Editing a nanobody against ribonuclease VapC

The target is ribonuclease VapC from Clostridia: MKIFVDTGAFYALIDRDDPYHLSARKCWSEILAGEDLLVLTNYIVSESYTLLRYRLSFQVAADFIDRLEASASRGRTLVVSGGKEYERRAREILLDFQEQDLSYTDGISLAVIEILHIPRVFSYDRHFSLAGVKVVPGRGQ

The starting nanobody, numbered sequentially along its chain, is: EVQLVESGGGVVQPGGSLRLSCVASRITSSSYYMAWYRQTPGNQRDWLATIFSDGESFYADSVKGRFTVSRDNAKNTVYLQMNSLRPEDTALYYCRDLWTGYWGQGTLVTVSS

Predicted starting complex, target first:
Amino acid sequence: MKIFVDTGAFYALIDRDDPYHLSARKCWSEILAGEDLLVLTNYIVSESYTLLRYRLSFQVAADFIDRLEASASRGRTLVVSGGKEYERRAREILLDFQEQDLSYTDGISLAVIEILHIPRVFSYDRHFSLAGVKVVPGRGQ
Amino acid sequence: EVQLVESGGGVVQPGGSLRLSCVASRITSSSYYMAWYRQTPGNQRDWLATIFSDGESFYADSVKGRFTVSRDNAKNTVYLQMNSLRPEDTALYYCRDLWTGYWGQGTLVTVSS
Repeated sequence: MKIFVDTGAFYALIDRDDPYHLSARKCWSEILAGEDLLVLTNYIVSESYTLLRYRLSFQVAADFIDRLEASASRGRTLVVSGGKEYERRAREILLDFQEQDLSYTDGISLAVIEILHIPRVFSYDRHFSLAGVKVVPGRGQ
Repeated sequence: EVQLVESGGGVVQPGGSLRLSCVASRITSSSYYMAWYRQTPGNQRDWLATIFSDGESFYADSVKGRFTVSRDNAKNTVYLQMNSLRPEDTALYYCRDLWTGYWGQGTLVTVSS
């Protein structure tokens, strides 16, 4: 099975002062204990590195990239590179939900979730409910 | 390449205790997320506990309060302290590096009078 992971989830995992930190680490432990393929986009890699670099440190941001590469080389993580198909679909999604405050990265994420039929998302961003998929952690986590 | 070697398994009476060890062959960052599992014949491996590099830990309800995971980063070793052992704890116990997916070879625990 596949699970999509966004920037907010990665940030919560790493910054011990994040209000979702303990919830994120518990959720991550459960996800990693299973056999799910982790899915994210190159836009999320870029966004996550930048946020970690800005708010924490170079070393933390560099370690994040190194961990992703190790996981991807073992087939545990799929980093989806943007392409014309995903970008075209993302633009349609952004237009269809123009009343929502979606970022371009959100549009790409929703397109990837749709096209790859991803059934679950690890995120704290309520916009992923627009995808009609299960968002984890659930209530009470 | 990371190799994980479990040890400390054996035969123990109900109510007894054992401490399992898992030694990683490398001392680097590949040990960020370590976990213990167990497997009985004919069943899939069951997750028991996870420990992060800073010592924060999470447990399956089935072992909470009886098992404690800990680590010594200087020795590249993770431990599972098992107390109040029951016959249903009889299994092959594995450690796993959750980030890379590497498994250890397992160590057998038998709880029997």

All structures here are computed, so every effect on binding is a prediction rather than a measurement.

The first step, F58H in the binder's CDR2, is predicted to be very harmful. Phe58 rests against the target's Arg25, Lys26 and Ser29, whereas the histidine variant yields no reliable complex. A smaller, more polar ring may cover the hydrocarbon stems of the two basic side chains poorly. The starting design remains the template.

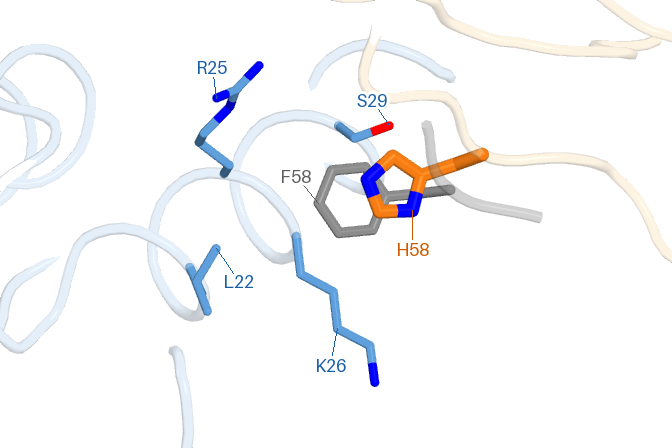
F58H near target Leu22, Arg25, Lys26 and Ser29, with the old side chain gray, the new one orange and target residues blue. These views use one predicted model apiece and draw its polar contacts as dashes; the text counts only contacts that most of the models share.

At the same position, F58Y gives a large predicted loss. Tyrosine adds only a hydroxyl, yet the binder can no longer be placed with confidence. This patch of target helix seems to prefer a wholly nonpolar ring, and Phe58 stays.

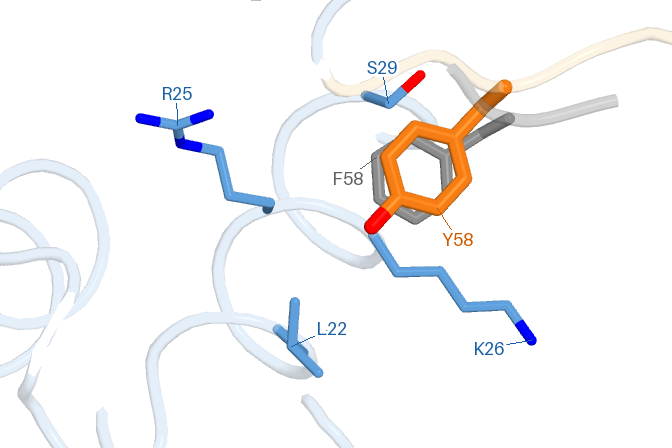
F58Y beside target Leu22, Arg25, Lys26 and Ser29.

In CDR3, L98S is predicted to boost binding. Like leucine, serine touches target Leu32 and makes a backbone hydrogen bond to target Arg76. Elsewhere, binder Phe52 and Trp99 gain packing against target Leu13 and Phe10, respectively, and binder Tyr37 gains a hydrogen bond to the Leu32 backbone, while binder Tyr32 and Trp99 lose theirs to target Arg67. The smaller residue may let the surrounding aromatic rings settle more closely. This design becomes the template.

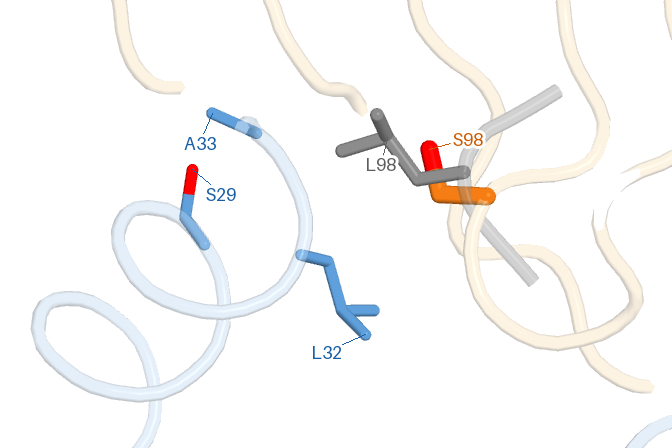
L98S with target Ser29, Leu32 and Ala33.

The CDR1 edit S29H is predicted to be harmless, leaving binding about the same. Binder Ser29 only grazes target Arg67, while histidine lies against both Arg67 and Asp63. Added contact with these charged residues brings no evident benefit, so the template keeps serine.

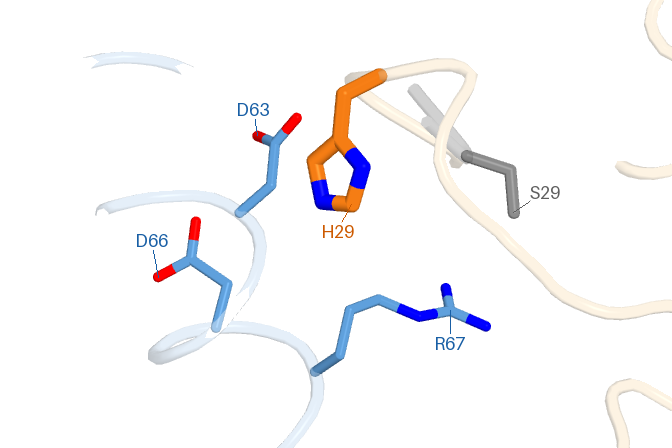
S29H near target Asp63, Asp66 and Arg67, with the old binder superimposed on the new pose.

Applied to the template carrying Ser98, F58Y makes a poorer predicted binder. Tyrosine holds on to target Arg25 and Lys26 but loses target Ser29, which also loses its hydrogen bond with binder Thr50. Binder Tyr33 leaves target Leu32, although binder Tyr37 gains packing on target Ala33. Accommodating the hydroxyl may shift CDR2 along the helix, and the edit is dropped.

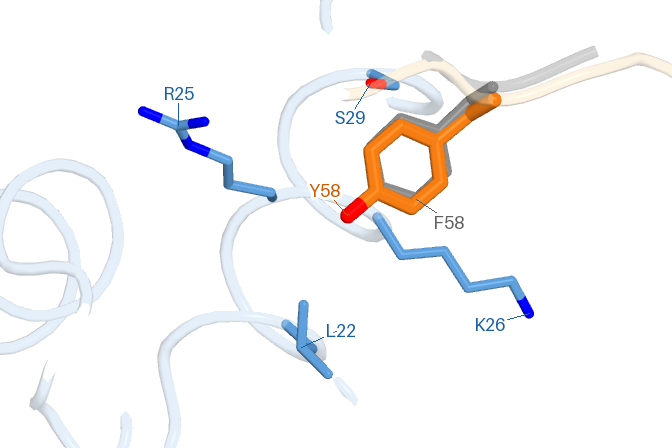
F58Y in the Ser98 template, with target Leu22, Arg25, Lys26 and Ser29.

The next step, E56S in CDR2, is predicted to diminish binding sharply. Glu56 forms a salt bridge with target Arg25, and with serine no dependable pose emerges. A short, neutral side chain cannot replace that charge pair, which probably helps anchor the loop. Glu56 is retained.

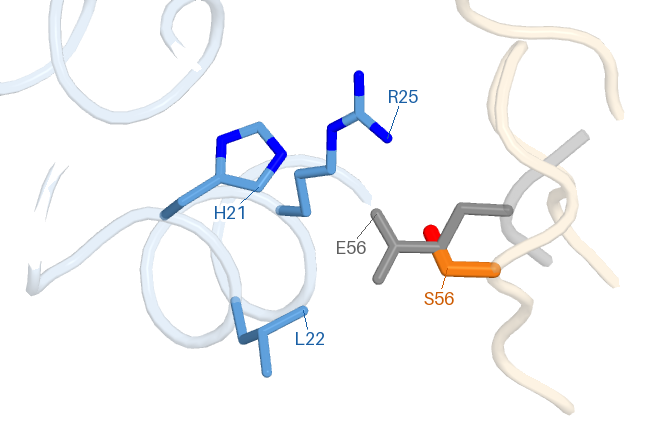
E56S beside target His21, Leu22 and Arg25.

Back in CDR1, S29F brings a predicted gain. Serine brushes target Arg67, but phenylalanine has no persistent target contact, so its own contacts do not explain the result. Nearby, binder Ser31 gains packing on target Asp63 and a backbone hydrogen bond to Arg67. Binder Tyr33 trades target Leu32 for Leu13, and binder Thr50 loses touch with target Ser29. The ring may act indirectly by shaping CDR1. Phe29 joins Ser98 in the template.

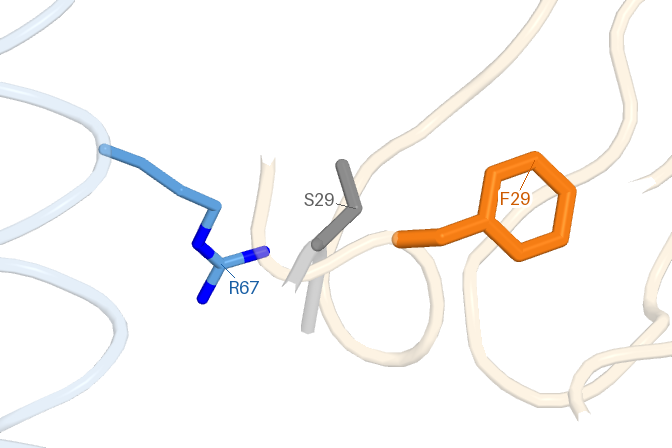
S29F with target Arg67.

In CDR3, T100S is predicted to be harmful. Both residues sit against target Ala70 and Arg74, so the contacts show no clear cause. Threonine's extra methyl group may fill the space better or steady the loop, and the template keeps it.

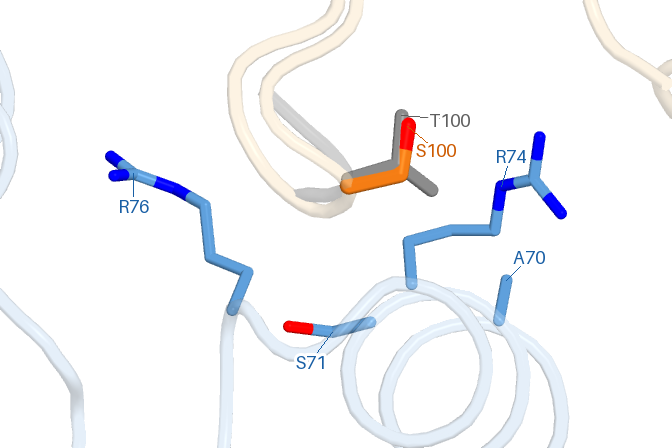
T100S near target Ala70, Ser71, Arg74 and Arg76.

At that position again, T100W produces a much poorer predicted binder. Threonine's fit against target Ala70 and Arg74 gives way to an uncertain pose, perhaps because the indole is too bulky. Together with the serine result, this suggests a site suited to threonine's size and branched shape. The edit is discarded.

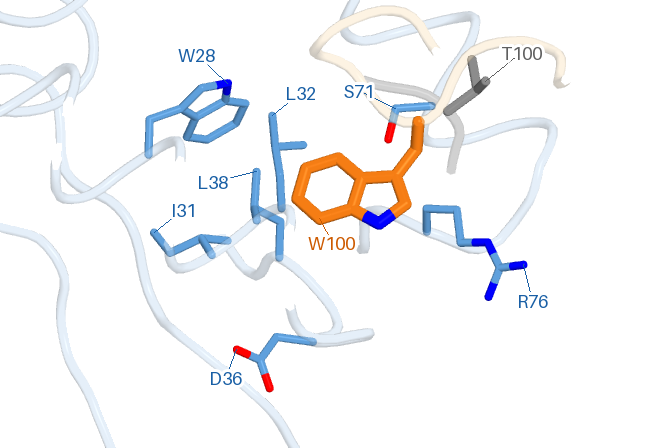
T100W with target residues including Trp28, Leu32, Leu38, Ser71 and Arg76.

One residue along, G101W leads to a steep predicted loss. Gly101 makes only glancing contact with target Arg74 and Arg76, and the tryptophan variant finds no convincing placement. The loop may need glycine's backbone freedom or simply lack room for a large ring, so glycine stays.

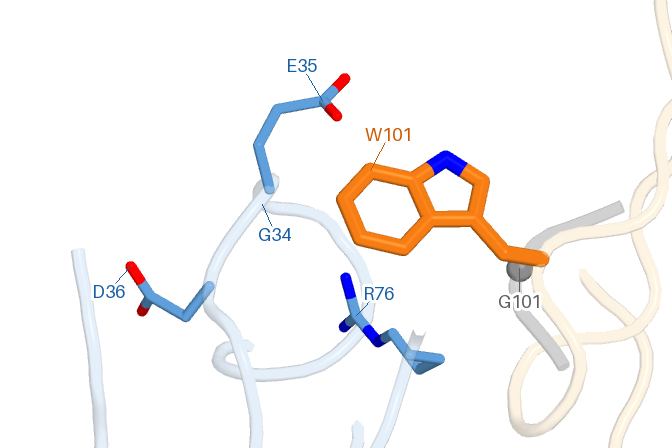
G101W beside target Gly34, Glu35, Asp36 and Arg76.

The CDR2 edit F52Y is predicted to diminish binding. Phe52 nestles against target Leu13, Arg25 and Trp28. Tyrosine keeps the latter two and adds hydrogen bonds to the Arg25 backbone and target Ser29, but both it and binder Tyr33 lose Leu13. Among other shifts, target Arg67 gains a salt bridge with binder Asp97 and loses a hydrogen bond with Tyr33. New polar contacts must repay the cost of shedding water, and here they apparently fail to offset the lost packing. Phe52 remains.

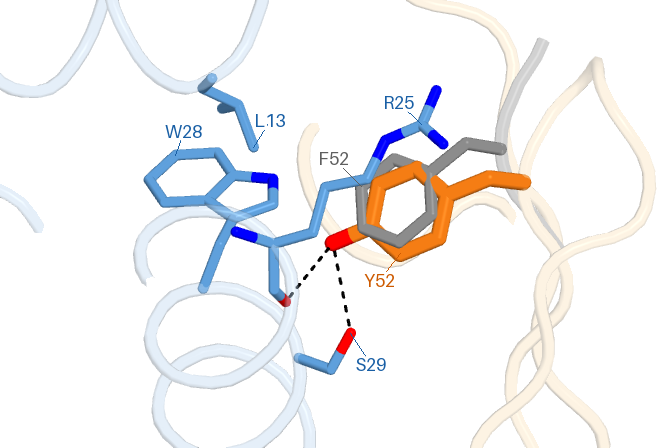
F52Y among target Leu13, Arg25, Trp28 and Ser29.

In CDR3, W99F is predicted to be strongly harmful. Trp99 spans target Phe10, Trp28, Phe64, Arg67 and Leu68, with a backbone hydrogen bond to target Ser71. Phenylalanine keeps that bond and picks up packing on target Leu38 and Ser71, but loses Phe10 and Phe64. Binder Ser31, Tyr37 and Trp47 also lose packing. The larger indole is probably needed to reach across this aromatic pocket, and it is kept.

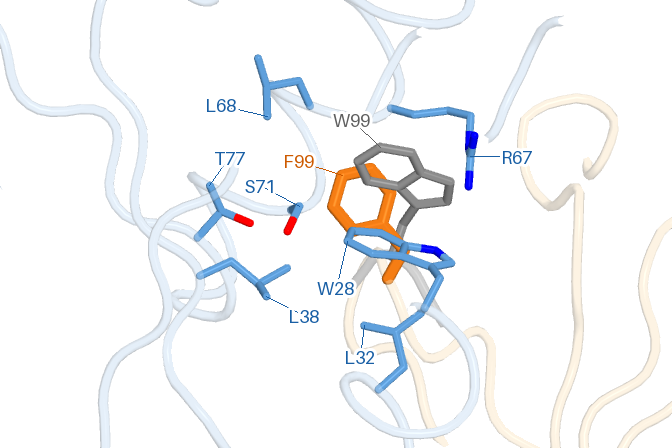
W99F with target residues including Trp28, Leu38, Arg67, Leu68 and Ser71.

Returning to CDR2, F58K causes a large predicted loss. Phenylalanine lies on target Arg25 and Lys26, while the lysine variant has no trustworthy pose. A positive charge would plausibly be repelled here, although the histidine and tyrosine results point to a broader preference for a nonpolar ring. The template is unchanged.

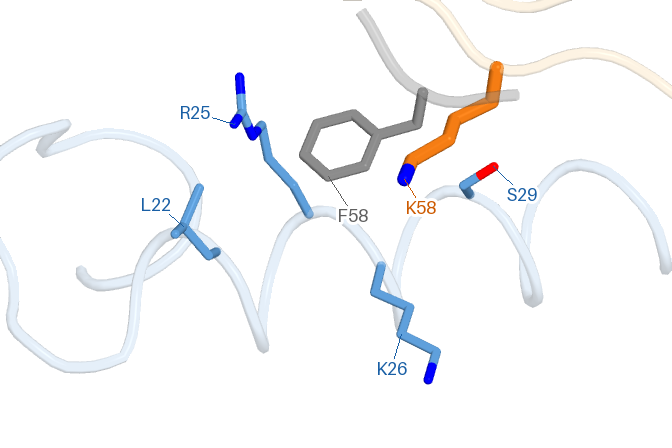
F58K near target Leu22, Arg25, Lys26 and Ser29.

The CDR1 edit Y32S yields a better predicted binder. Tyr32 leans on target Arg67, whereas serine makes no lasting contact with the target, so the contacts alone do not account for the gain. Removing the ring might ease crowding around Arg67, which other binder residues also engage. Ser32 is carried into the template.

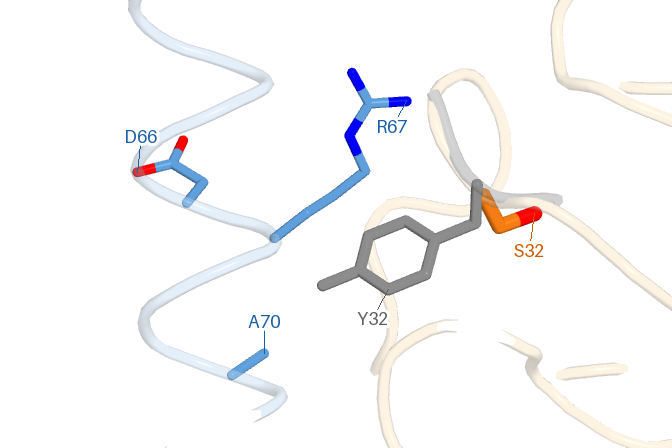
Y32S beside target Asp66, Arg67 and Ala70.

In the same loop, F29H is predicted to diminish binding greatly. Neither ring touches the target consistently. Farther away, binder Tyr33 and Trp99 gain packing on target Leu32, and target Ser29 exchanges binder Trp47 for Phe58. Binder Glu56 and Arg96 lose hydrogen bonds to target His21 and the Gly34 backbone, respectively. Since histidine earlier does no better than serine, phenylalanine may support a loop shape that neither polar residue does. Phe29 stays.

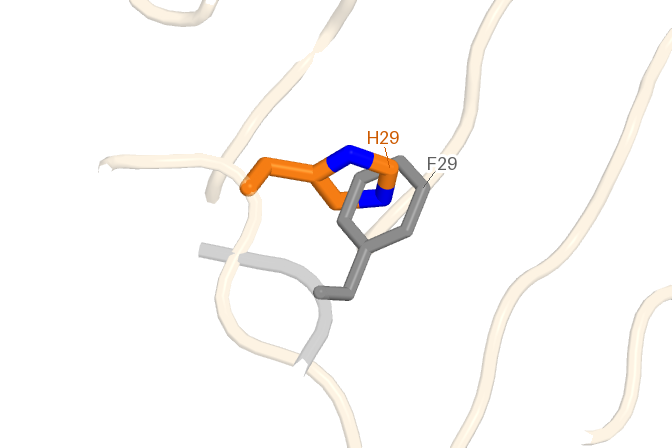
F29H, with no target residue near enough to be drawn.

In CDR3, S98Y is predicted to be very harmful. Ser98 now only skims target Trp28 and Arg76. Tyrosine presses on target Trp28, Ser29 and Ala33, hydrogen-bonds to the Ser29 backbone, and bonds to Arg76 through its own backbone. Despite these contacts, its bulk may keep neighboring residues from seating well, consistent with serine's earlier advantage over leucine. The edit is not kept.

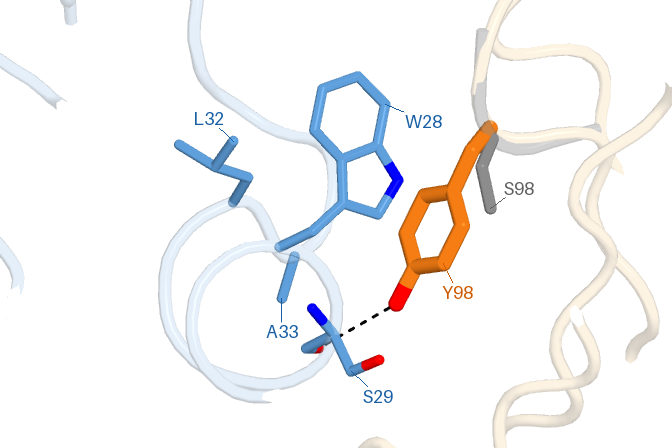
S98Y with target Trp28, Ser29, Leu32 and Ala33.

The best design carries L98S, S29F and Y32S, and is a far better predicted binder than the starting nanobody: EVQLVESGGGVVQPGGSLRLSCVASRITFSSSYMAWYRQTPGNQRDWLATIFSDGESFYADSVKGRFTVSRDNAKNTVYLQMNSLRPEDTALYYCRDSWTGYWGQGTLVTVSS

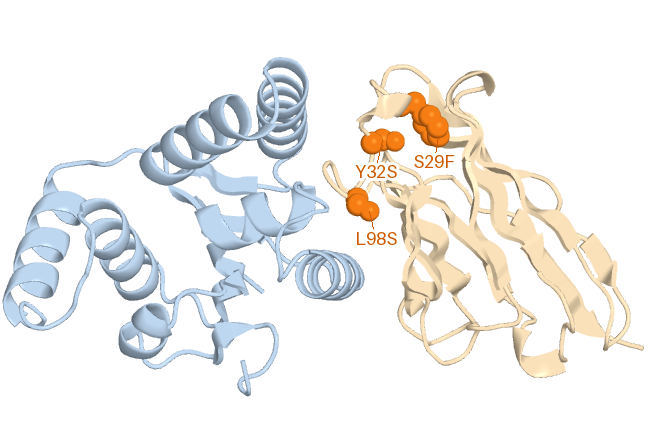
The final complex, with the target pale blue, the binder pale orange and side chains that differ from the start as orange spheres.

Against this target, the predictions favor an aromatic core bordered by complementary charges. Binder Trp99 fills the pocket formed by target Phe10, Trp28, Phe64 and Leu68, while binder Tyr33, Phe52 and Phe58 cover the surface running from target Leu13 to Lys26. Acidic binder residues at 54 and 56 pair with target Arg25, and binder Arg96 pairs with target Glu35. The framework's Tyr37 and Trp47 add packing around target Ala33.

Around that core, the predictions favor a binder with phenylalanine at 29, small serines at 32 and 98, threonine at 100 and glycine at 101. They disfavor adding polarity at 52 or 58, removing the charge at 56, shrinking Trp99, and placing large rings at 98, 100 or 101, even where a substitution offers new contacts.